Substitutions in a minibinder against phage repressor protein C

Target, phage repressor protein C: MMFSILNMEFSDRVKARMKELKISAVELAASVGVSKGAVSHWTSGSNLATGQKLVALAKALRCNENWLMTGKGTPDQEHADPSFDSDYALINQLSAKGSSGNGYINDHIEVVGGLAFKRDWLRRMGLKPEKLCVAYNHGESNWPTLTDGDVVLIDISSKSPTSGSMFAMHDADQEVIFKRLIREISGGWIIRSDNQDKTRYPDMPISAEGMRGVDIIGKIVWRGGAM

Starting minibinder: MITGRAYRAEDADFVEFRVPAEDPDGRIDNVRWALVGVDPDDEAEFESAARAAIALTRRYLRERGSDYTVPAETRFRLDDLPR

Backbone model:
């Protein structure tokens, strides 16, 4: 009665992607957040992935969900709008210890999805999307350069201090902070909050040796006002 | 209806989109995206950015296993530009 094209296609596509990406069943189970037995059921064809597990499986196999489940379309992950992948790069938010990011529904009004940057703009700026992250400014320490709630684009490939540029860095508590670095004639540096209230936000002189001990995340290359 | 608001920034303009998503019971939530490097005065770039915001929203919902969907024929409009 039933010829087996559907019967073999899901499990065959899972196995083919695992082979192509050289991902073991153990690695796939860890990446999806399931048992090794669950992966065995998928590769044997005795079970299908559905719901959130299908989403996670397609992500782990770097392929399109619809293709994975049905075989229709292409295996490429962002198939729904090909011009999006060619035109825009979604930039991940920097994960910080103790961060209170707001990517969830707020009072049933709006969800913050994220920031995407036009690839032509990134190319003109000499920026590589895979070397970028975004973070949010809190407080007034860099007012008026950054106001509370501003977003910054951070180039994590640029870790060498440059005089006059603003950088993201970790403080002693591993919190993300933003500071301007100013080279002194003496060869040392000033770590500066841009707010001119120096009683509240004093400059921090540091030697060249001390600067090498600063945990620089990357150079801030763009800011945008939220809302 | 998707609405967009354009902002002028020092190095690049951006458009903030609010993309509506609807669950099976008809409840509507919006997902916000900022698309940077978009000329808001160029209708073709704005339209392309709006379609990108729709695609981002569908991926966002799918990755989270949400039963919310973006309506298939969602239209869009540019709100007034701040000066």
């Amino acid at each position: 009665m039933m010829f087996s094209i559907l019967n073999m296609e899901f499990s065959d596509r899972v196995k083919a992607r695992m082979k192509e990406l050289k991902i073991s069943a153990v690695e796939l189970a860890a990446s999806v957040g399931v048992s090794k037995g669950a992966v065995s059921h998928w590769t044997s064809g005795s079970n299908l992935a559905t719901g959130q597990k299908l989403v996670a499986l397609a992500k782990a196999l770097r392929c399109n969900e619809n293709w994975l489940m049905t075989g229709k379309g292409t295996p490429d992950q962002e198939h729904a709008d090909p011009s999006f992948d060619s035109d825009y790069a979604l930039i991940n938010q920097l994960s910080a210890k103790g961060s209170s990011g707001n990517g969830y529904i707020n009072d049933h009004i709006e969800v913050v999805g994220g920031l995407a940057f036009k690839r032509d703009w990134l190319r003109r700026m000499g920026l590589k999307p895979e070397k970028l992250c975004v973070a949010y400014n809190h407080g007034e320490s860099n007012w008026p350069t950054l106001t509370d709630g501003d977003v910054v684009l951070i180039d994590i490939s640029s870790k060498s201090p440059t005089s006059g540029s603003m950088f993201a860095m970790h403080d002693a508590d591993q919190e993300v902070i933003f500071k301007r670095l100013i080279r002194e004639i003496s060869g040392g540096w000033i770590i500066r909050s841009d707010n001119q209230d120096k009683t509240r936000y004093p400059d921090m002189p540091i030697s060249a040796e001390g600067m090498r001990g600063v945990d620089i995340i990357g150079k801030i290359v763009w800011r945008g006002g939220a809302m | 209806m998707i609405t967009g608001r354009a902002y002028r920034a020092e190095d690049a303009d951006f458009v903030e989109f609010r993309v509506p998503a609807e669950d099976p019971d008809g409840r509507i939530d919006n997902v916000r995206w900022a698309l940077v490097g978009v000329d808001p005065d160029d209708e073709a770039e704005f339209e392309s950015a709006a379609r990108a915001a729709i695609a981002l929203t569908r991926r966002y919902l799918r990755e989270r296993g949400s039963d919310y969907t973006v309506p298939a024929e969602t239209r869009f409009r540019l709100d007034d530009l701040p000066r």

All structures and binding outcomes here are computational estimates, and none has been measured.

1. The first step makes two substitutions in strand 3 of the binder, W33Q and V36W. Trp33 lies against target Leu90, Gly113 and Gly114, while Val36 makes backbone hydrogen bonds to target Ala116 and Lys118 and touches Phe117 and Trp222. The pair is predicted to weaken binding greatly, so the starting design remains the reference, the best design so far. The variant cannot be placed reliably on the target. Loss of the aromatic ring at 33 or crowding at 36 could be responsible, but the two cannot be separated here.

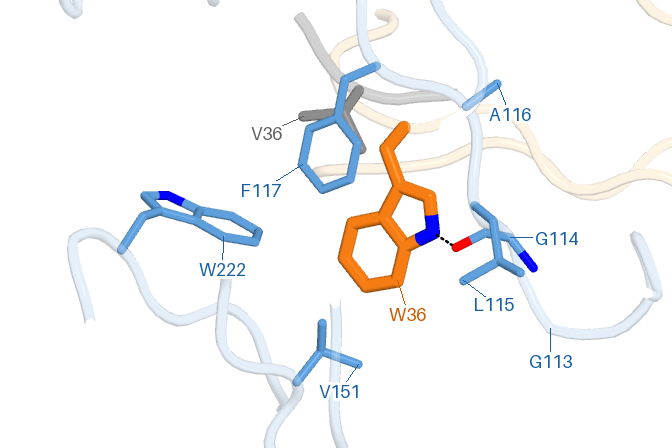
V36W near target Phe117 and Trp222, with the old side chain in gray, the new one in orange and target residues in blue. Only one of the repeated predictions is pictured each time, with dashes for its possible hydrogen bonds; the text follows the consensus of the predictions, so the two can differ.

2. D29I replaces a strand 3 aspartate that only grazes target His108. By the model, this variant is more likely to bind, and it becomes the reference. Ile29 rests against target Ile109, and in the shifted pose binder Asp13 and Val36 reach target Trp222 and Trp121, respectively. A branched, nonpolar side chain probably suits both the strand and its hydrophobic neighbor better than a carboxylate does.

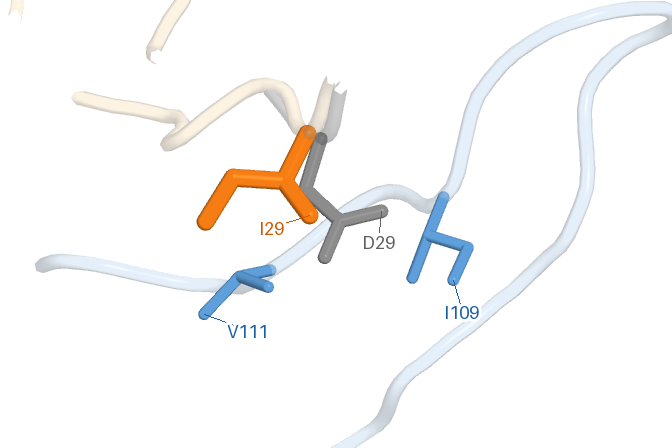
D29I beside target Ile109 and Val111, with the old binder laid onto the new pose.

3. In helix 1, binder Leu56 contacts target Phe84 and Leu90. The substitution L56P is predicted to impair binding and is dropped. Pro56 keeps the contact with Phe84 but loses Leu90. Proline also lacks the amide hydrogen that a helix uses for hydrogen bonding, so distortion may add to the cost.

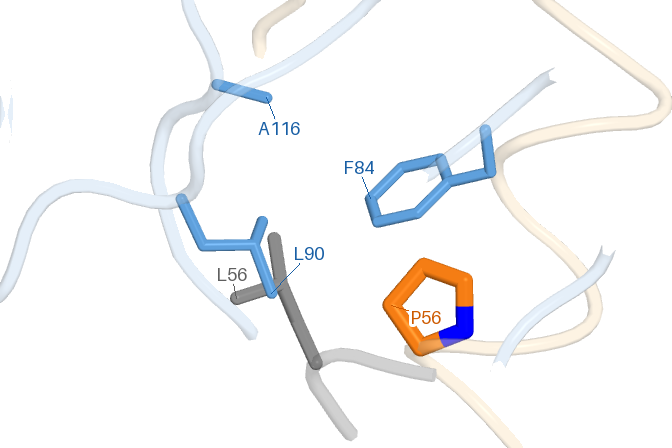
L56P with target Phe84, Leu90 and Ala116.

4. I28T alters a strand 3 residue that brushes target His108 and Ile109. Predicted binding is about the same, and the reference keeps Ile28. Thr28 only skims Ile109, which suggests that this side chain contributes little.

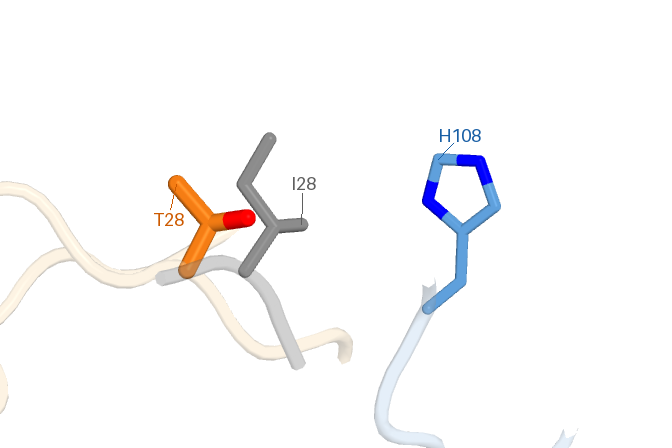
I28T next to target His108.

5. E10R reverses the charge of a binder loop residue in marginal contact with target Met227. The model finds no real change in the likelihood of binding, so Glu10 stays. Arg10 forms a salt bridge with target Asp150 and leans on Met227, but it also approaches the positive charge of target Arg223. Attraction and repulsion may roughly cancel.

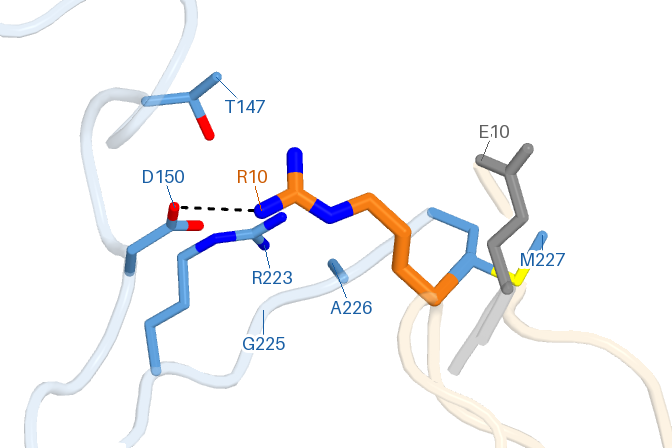
E10R among target Asp150, Arg223 and Met227.

6. P82V changes a loop residue near the binder's C terminus that has no lasting contact with the target. Binding is predicted to be essentially unchanged, and the substitution is not kept. Val82 finds no stable partner either, although contacts elsewhere rearrange as the pose shifts.

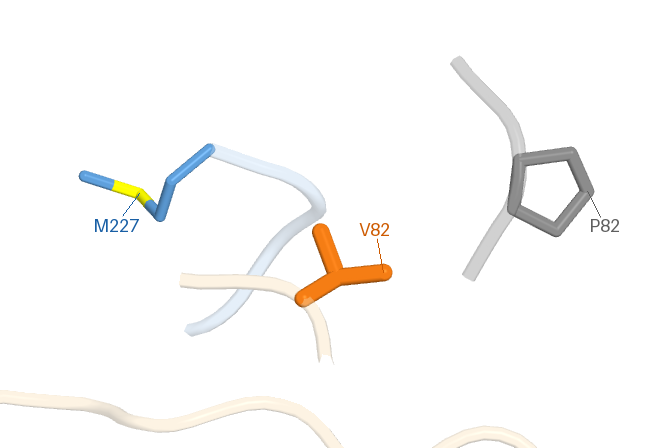
P82V and target Met227, with the old binder superposed on the new pose.

7. L56Y returns to the helix 1 leucine that sits against target Phe84 and Leu90. This variant is about as likely to bind as the reference, by the model, and Leu56 is retained. Tyr56 holds both contacts and adds target Ala116, while binder Ala52 loses touch with Phe84. Taken with step 3, this suggests that the site accepts different large side chains if they fit a helix and cover the hydrophobic patch.

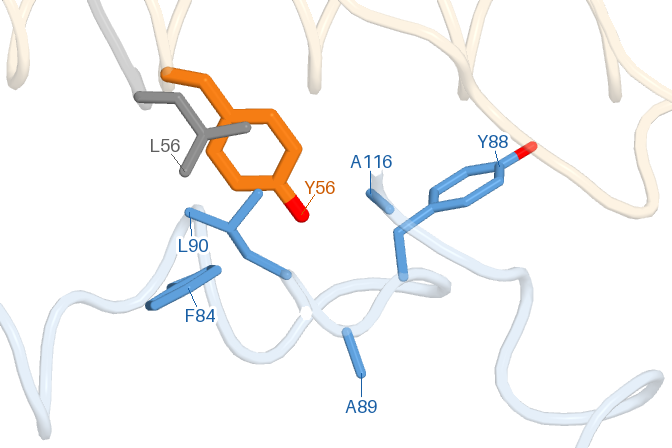
L56Y with target Phe84, Tyr88, Leu90 and Ala116.

8. R51K exchanges one positive residue for another in helix 1, where Arg51 makes no consistent target contact. Predicted binding holds level, and the reference stands. Lys51 does not engage the target either, so there is probably little to gain or lose.

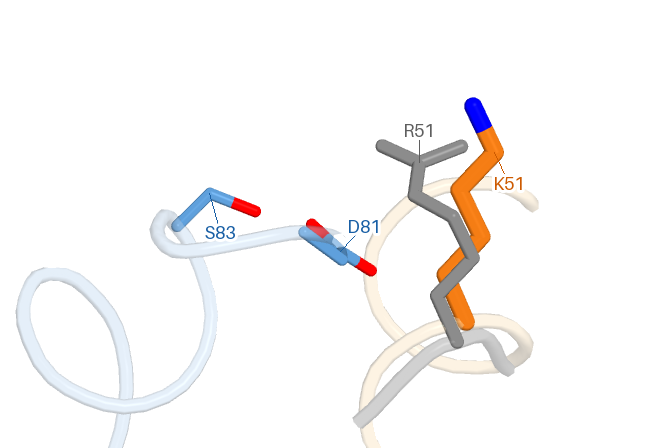
R51K near target Asp81 and Ser83.

9. A9Q lengthens a binder loop residue that has no regular partner on the target. The substitution is predicted to strengthen binding and joins D29I in the reference. Gln9 hydrogen bonds to the backbone of target Arg223, and the pose shifts so that binder Tyr7 meets target Ala226 and binder Ala12 meets target Trp121. Glutamine's reach and polar tip may anchor this loop.

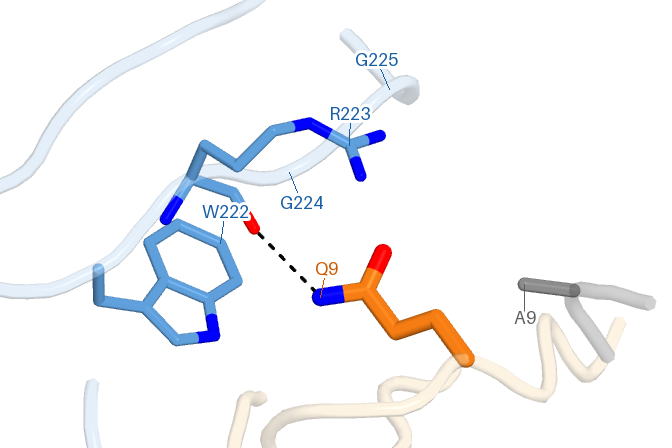
A9Q beside target Trp222 through Gly225, with the old binder laid onto the new pose.

10. A12F places a large ring in the same loop, where Ala12 now touches target Trp121. By the model, the variant is less likely to bind, and it is set aside. Phe12 lies on target Gly224 and Gly225 instead, and both the binder's Gln9 hydrogen bond and its Tyr7 contact disappear. The extra bulk appears to displace the loop.

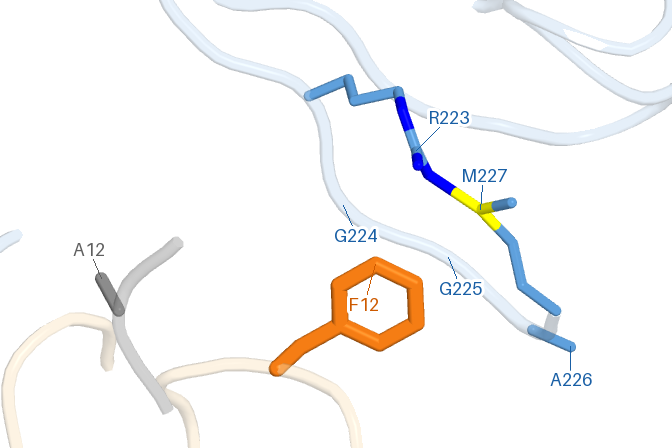
A12F near target Gly224 and Gly225, with the old binder superposed on the new pose.

11. I28S shortens the strand 3 isoleucine, which in the current reference rests on target His108. Little change in binding is predicted, and Ile28 stays. Ser28 makes only glancing contact with target Asp107, His108 and Ile109. Since threonine is also tolerated, hydrophobic packing here seems dispensable.

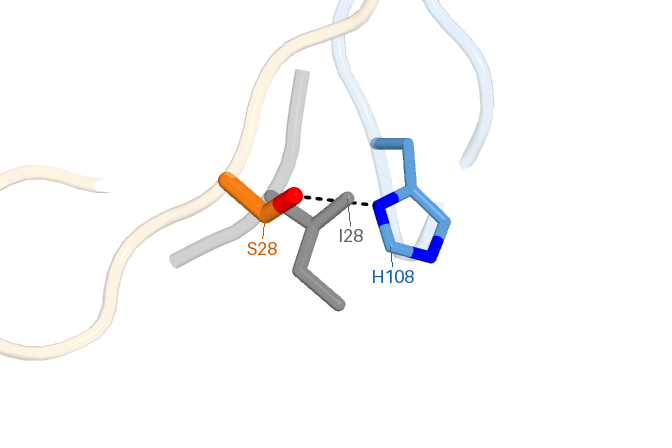
I28S next to target His108.

12. W33S removes the strand 3 ring that covers target Leu90, Gly113 and Gly114. This step is predicted to weaken binding, so the reference keeps Trp33. Ser33 scarcely reaches the two glycines, and binder Arg32 loses a backbone hydrogen bond to Gly114. Glycines leave the backbone exposed, and a broad, flat ring probably covers that surface as serine cannot.

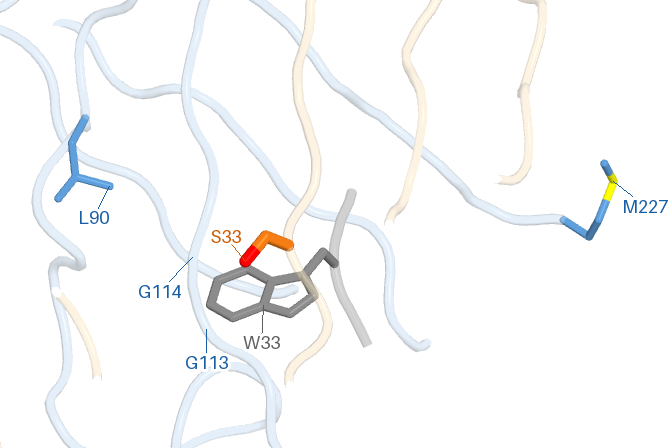
W33S with target Leu90, Gly113 and Gly114.

13. A34T and E45D are made together. In strand 3, Ala34 forms backbone hydrogen bonds with target Gly114 and Ala116 and touches Met227; in helix 1, Glu45 forms a salt bridge with target Lys118. The pair is predicted to improve binding, and both enter the reference. Thr34 keeps the backbone bonds and lies against target Leu115, Asp45 preserves the salt bridge, and binder Arg32 gains one with target Glu110. Threonine's preference for strands may help, as may the shorter acid, but neither substitution can be credited alone.

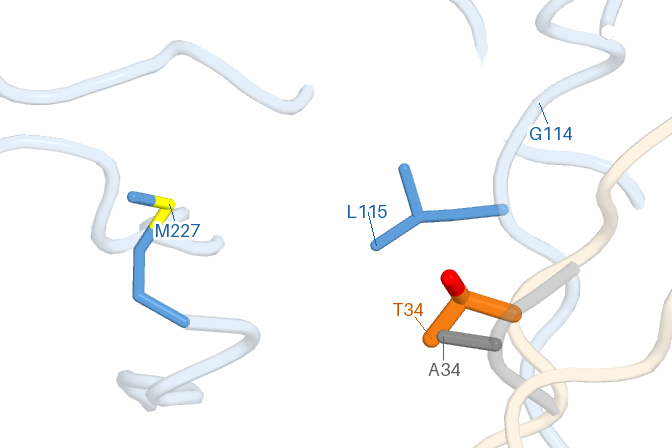
A34T with target Gly114, Leu115 and Met227.

14. R62E reverses a charge in helix 1, where Arg62 lightly brushes target Asp76 and Ala80. The model rates binding about equally likely, and the substitution is not carried forward. Glu62 has no persistent target contact, so the position is probably too peripheral for its charge to matter.

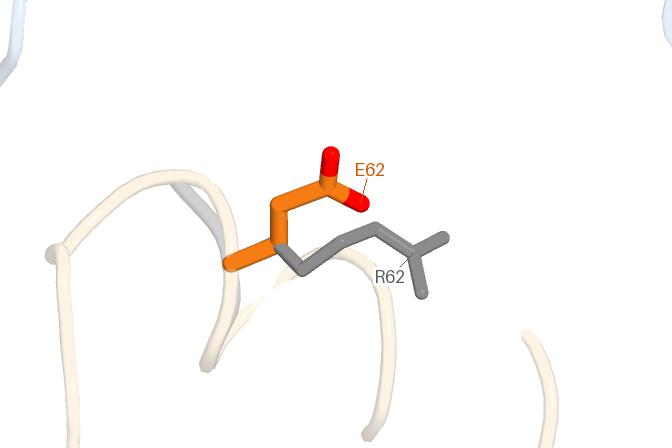
R62E with the old binder laid onto the new pose and no target residue close enough to draw.

15. Q9I replaces the loop glutamine that hydrogen bonds to the backbone of target Arg223. The change is predicted to impair binding, and Gln9 remains. Ile9 touches target Ala226, but its side chain cannot form the hydrogen bond, and binder Tyr7 and Ala12 lose their contacts with target Ala226 and Trp121. As glutamine fares better than both alanine and isoleucine, its amide probably matters more than added bulk.

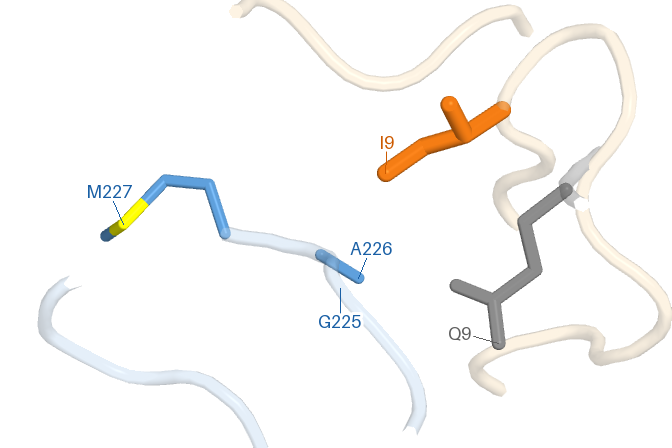
Q9I near target Gly225, Ala226 and Met227, with the old binder superposed on the new pose.

16. R64V changes a helix 1 arginine that has no sustained contact with the target. Predicted binding stays much the same, and the reference is unchanged. Val64 also lacks a partner, which probably explains the indifference.

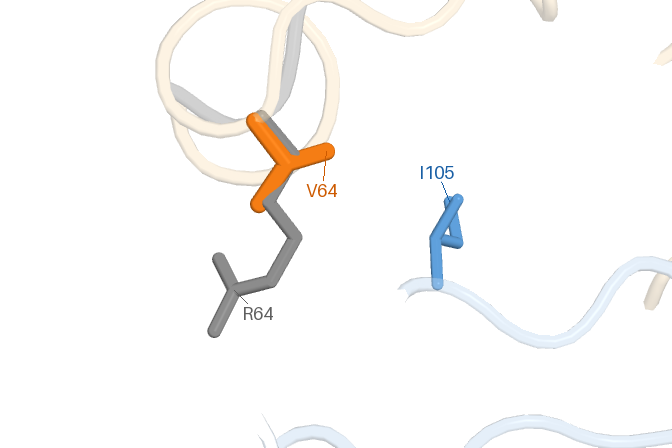
R64V and target Ile105, with the old binder laid onto the new pose.

The best design overall is the reference from step 13, which carries A9Q, D29I, A34T and E45D. By the model, it is far more likely to bind than the starting design, and its interface is predicted with confidence.

Final minibinder: MITGRAYRQEDADFVEFRVPAEDPDGRIINVRWTLVGVDPDDEADFESAARAAIALTRRYLRERGSDYTVPAETRFRLDDLPR

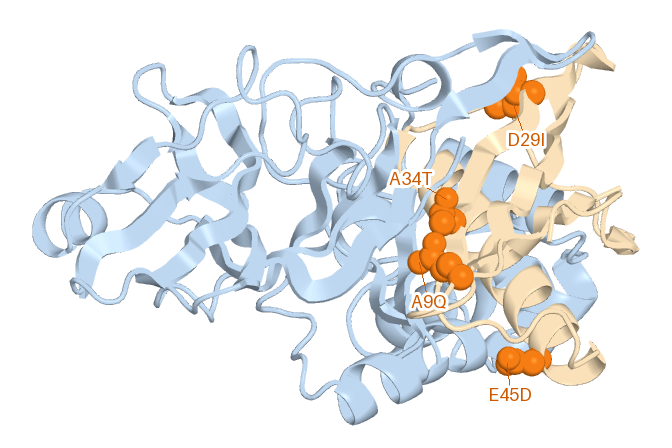
The whole final complex, with the target in pale blue, the binder in pale orange and the side chains that differ from the start as orange spheres.

The predictions favor a binder whose strand 3 pairs with the target backbone, using positions 30, 32, 34 and 36 to bond along the stretch from target Ile109 to Lys118. On that strand they prefer a hydrophobic residue at 29 against target Ile109 and a broad aromatic ring at 33 over target Leu90, Gly113 and Gly114. Valine at 36 fits against target Phe117 and Trp222. Threonine at 34 and aspartate at 45, facing target Leu115 and Lys118, are favored as a pair.

Beyond the strand, the predictions favor leucine or tyrosine at binder position 56 over target Phe84 and Leu90, a long polar side chain at 9 that reaches the backbone of target Arg223, and a small residue at 12. The substitutions tried at 10, 28, 51, 62, 64 and 82 make little predicted difference. The choices to avoid, by the model, are proline at 56, a bulky ring at 12, a nonpolar residue at 9, a small polar residue at 33, and the combination of glutamine at 33 with tryptophan at 36.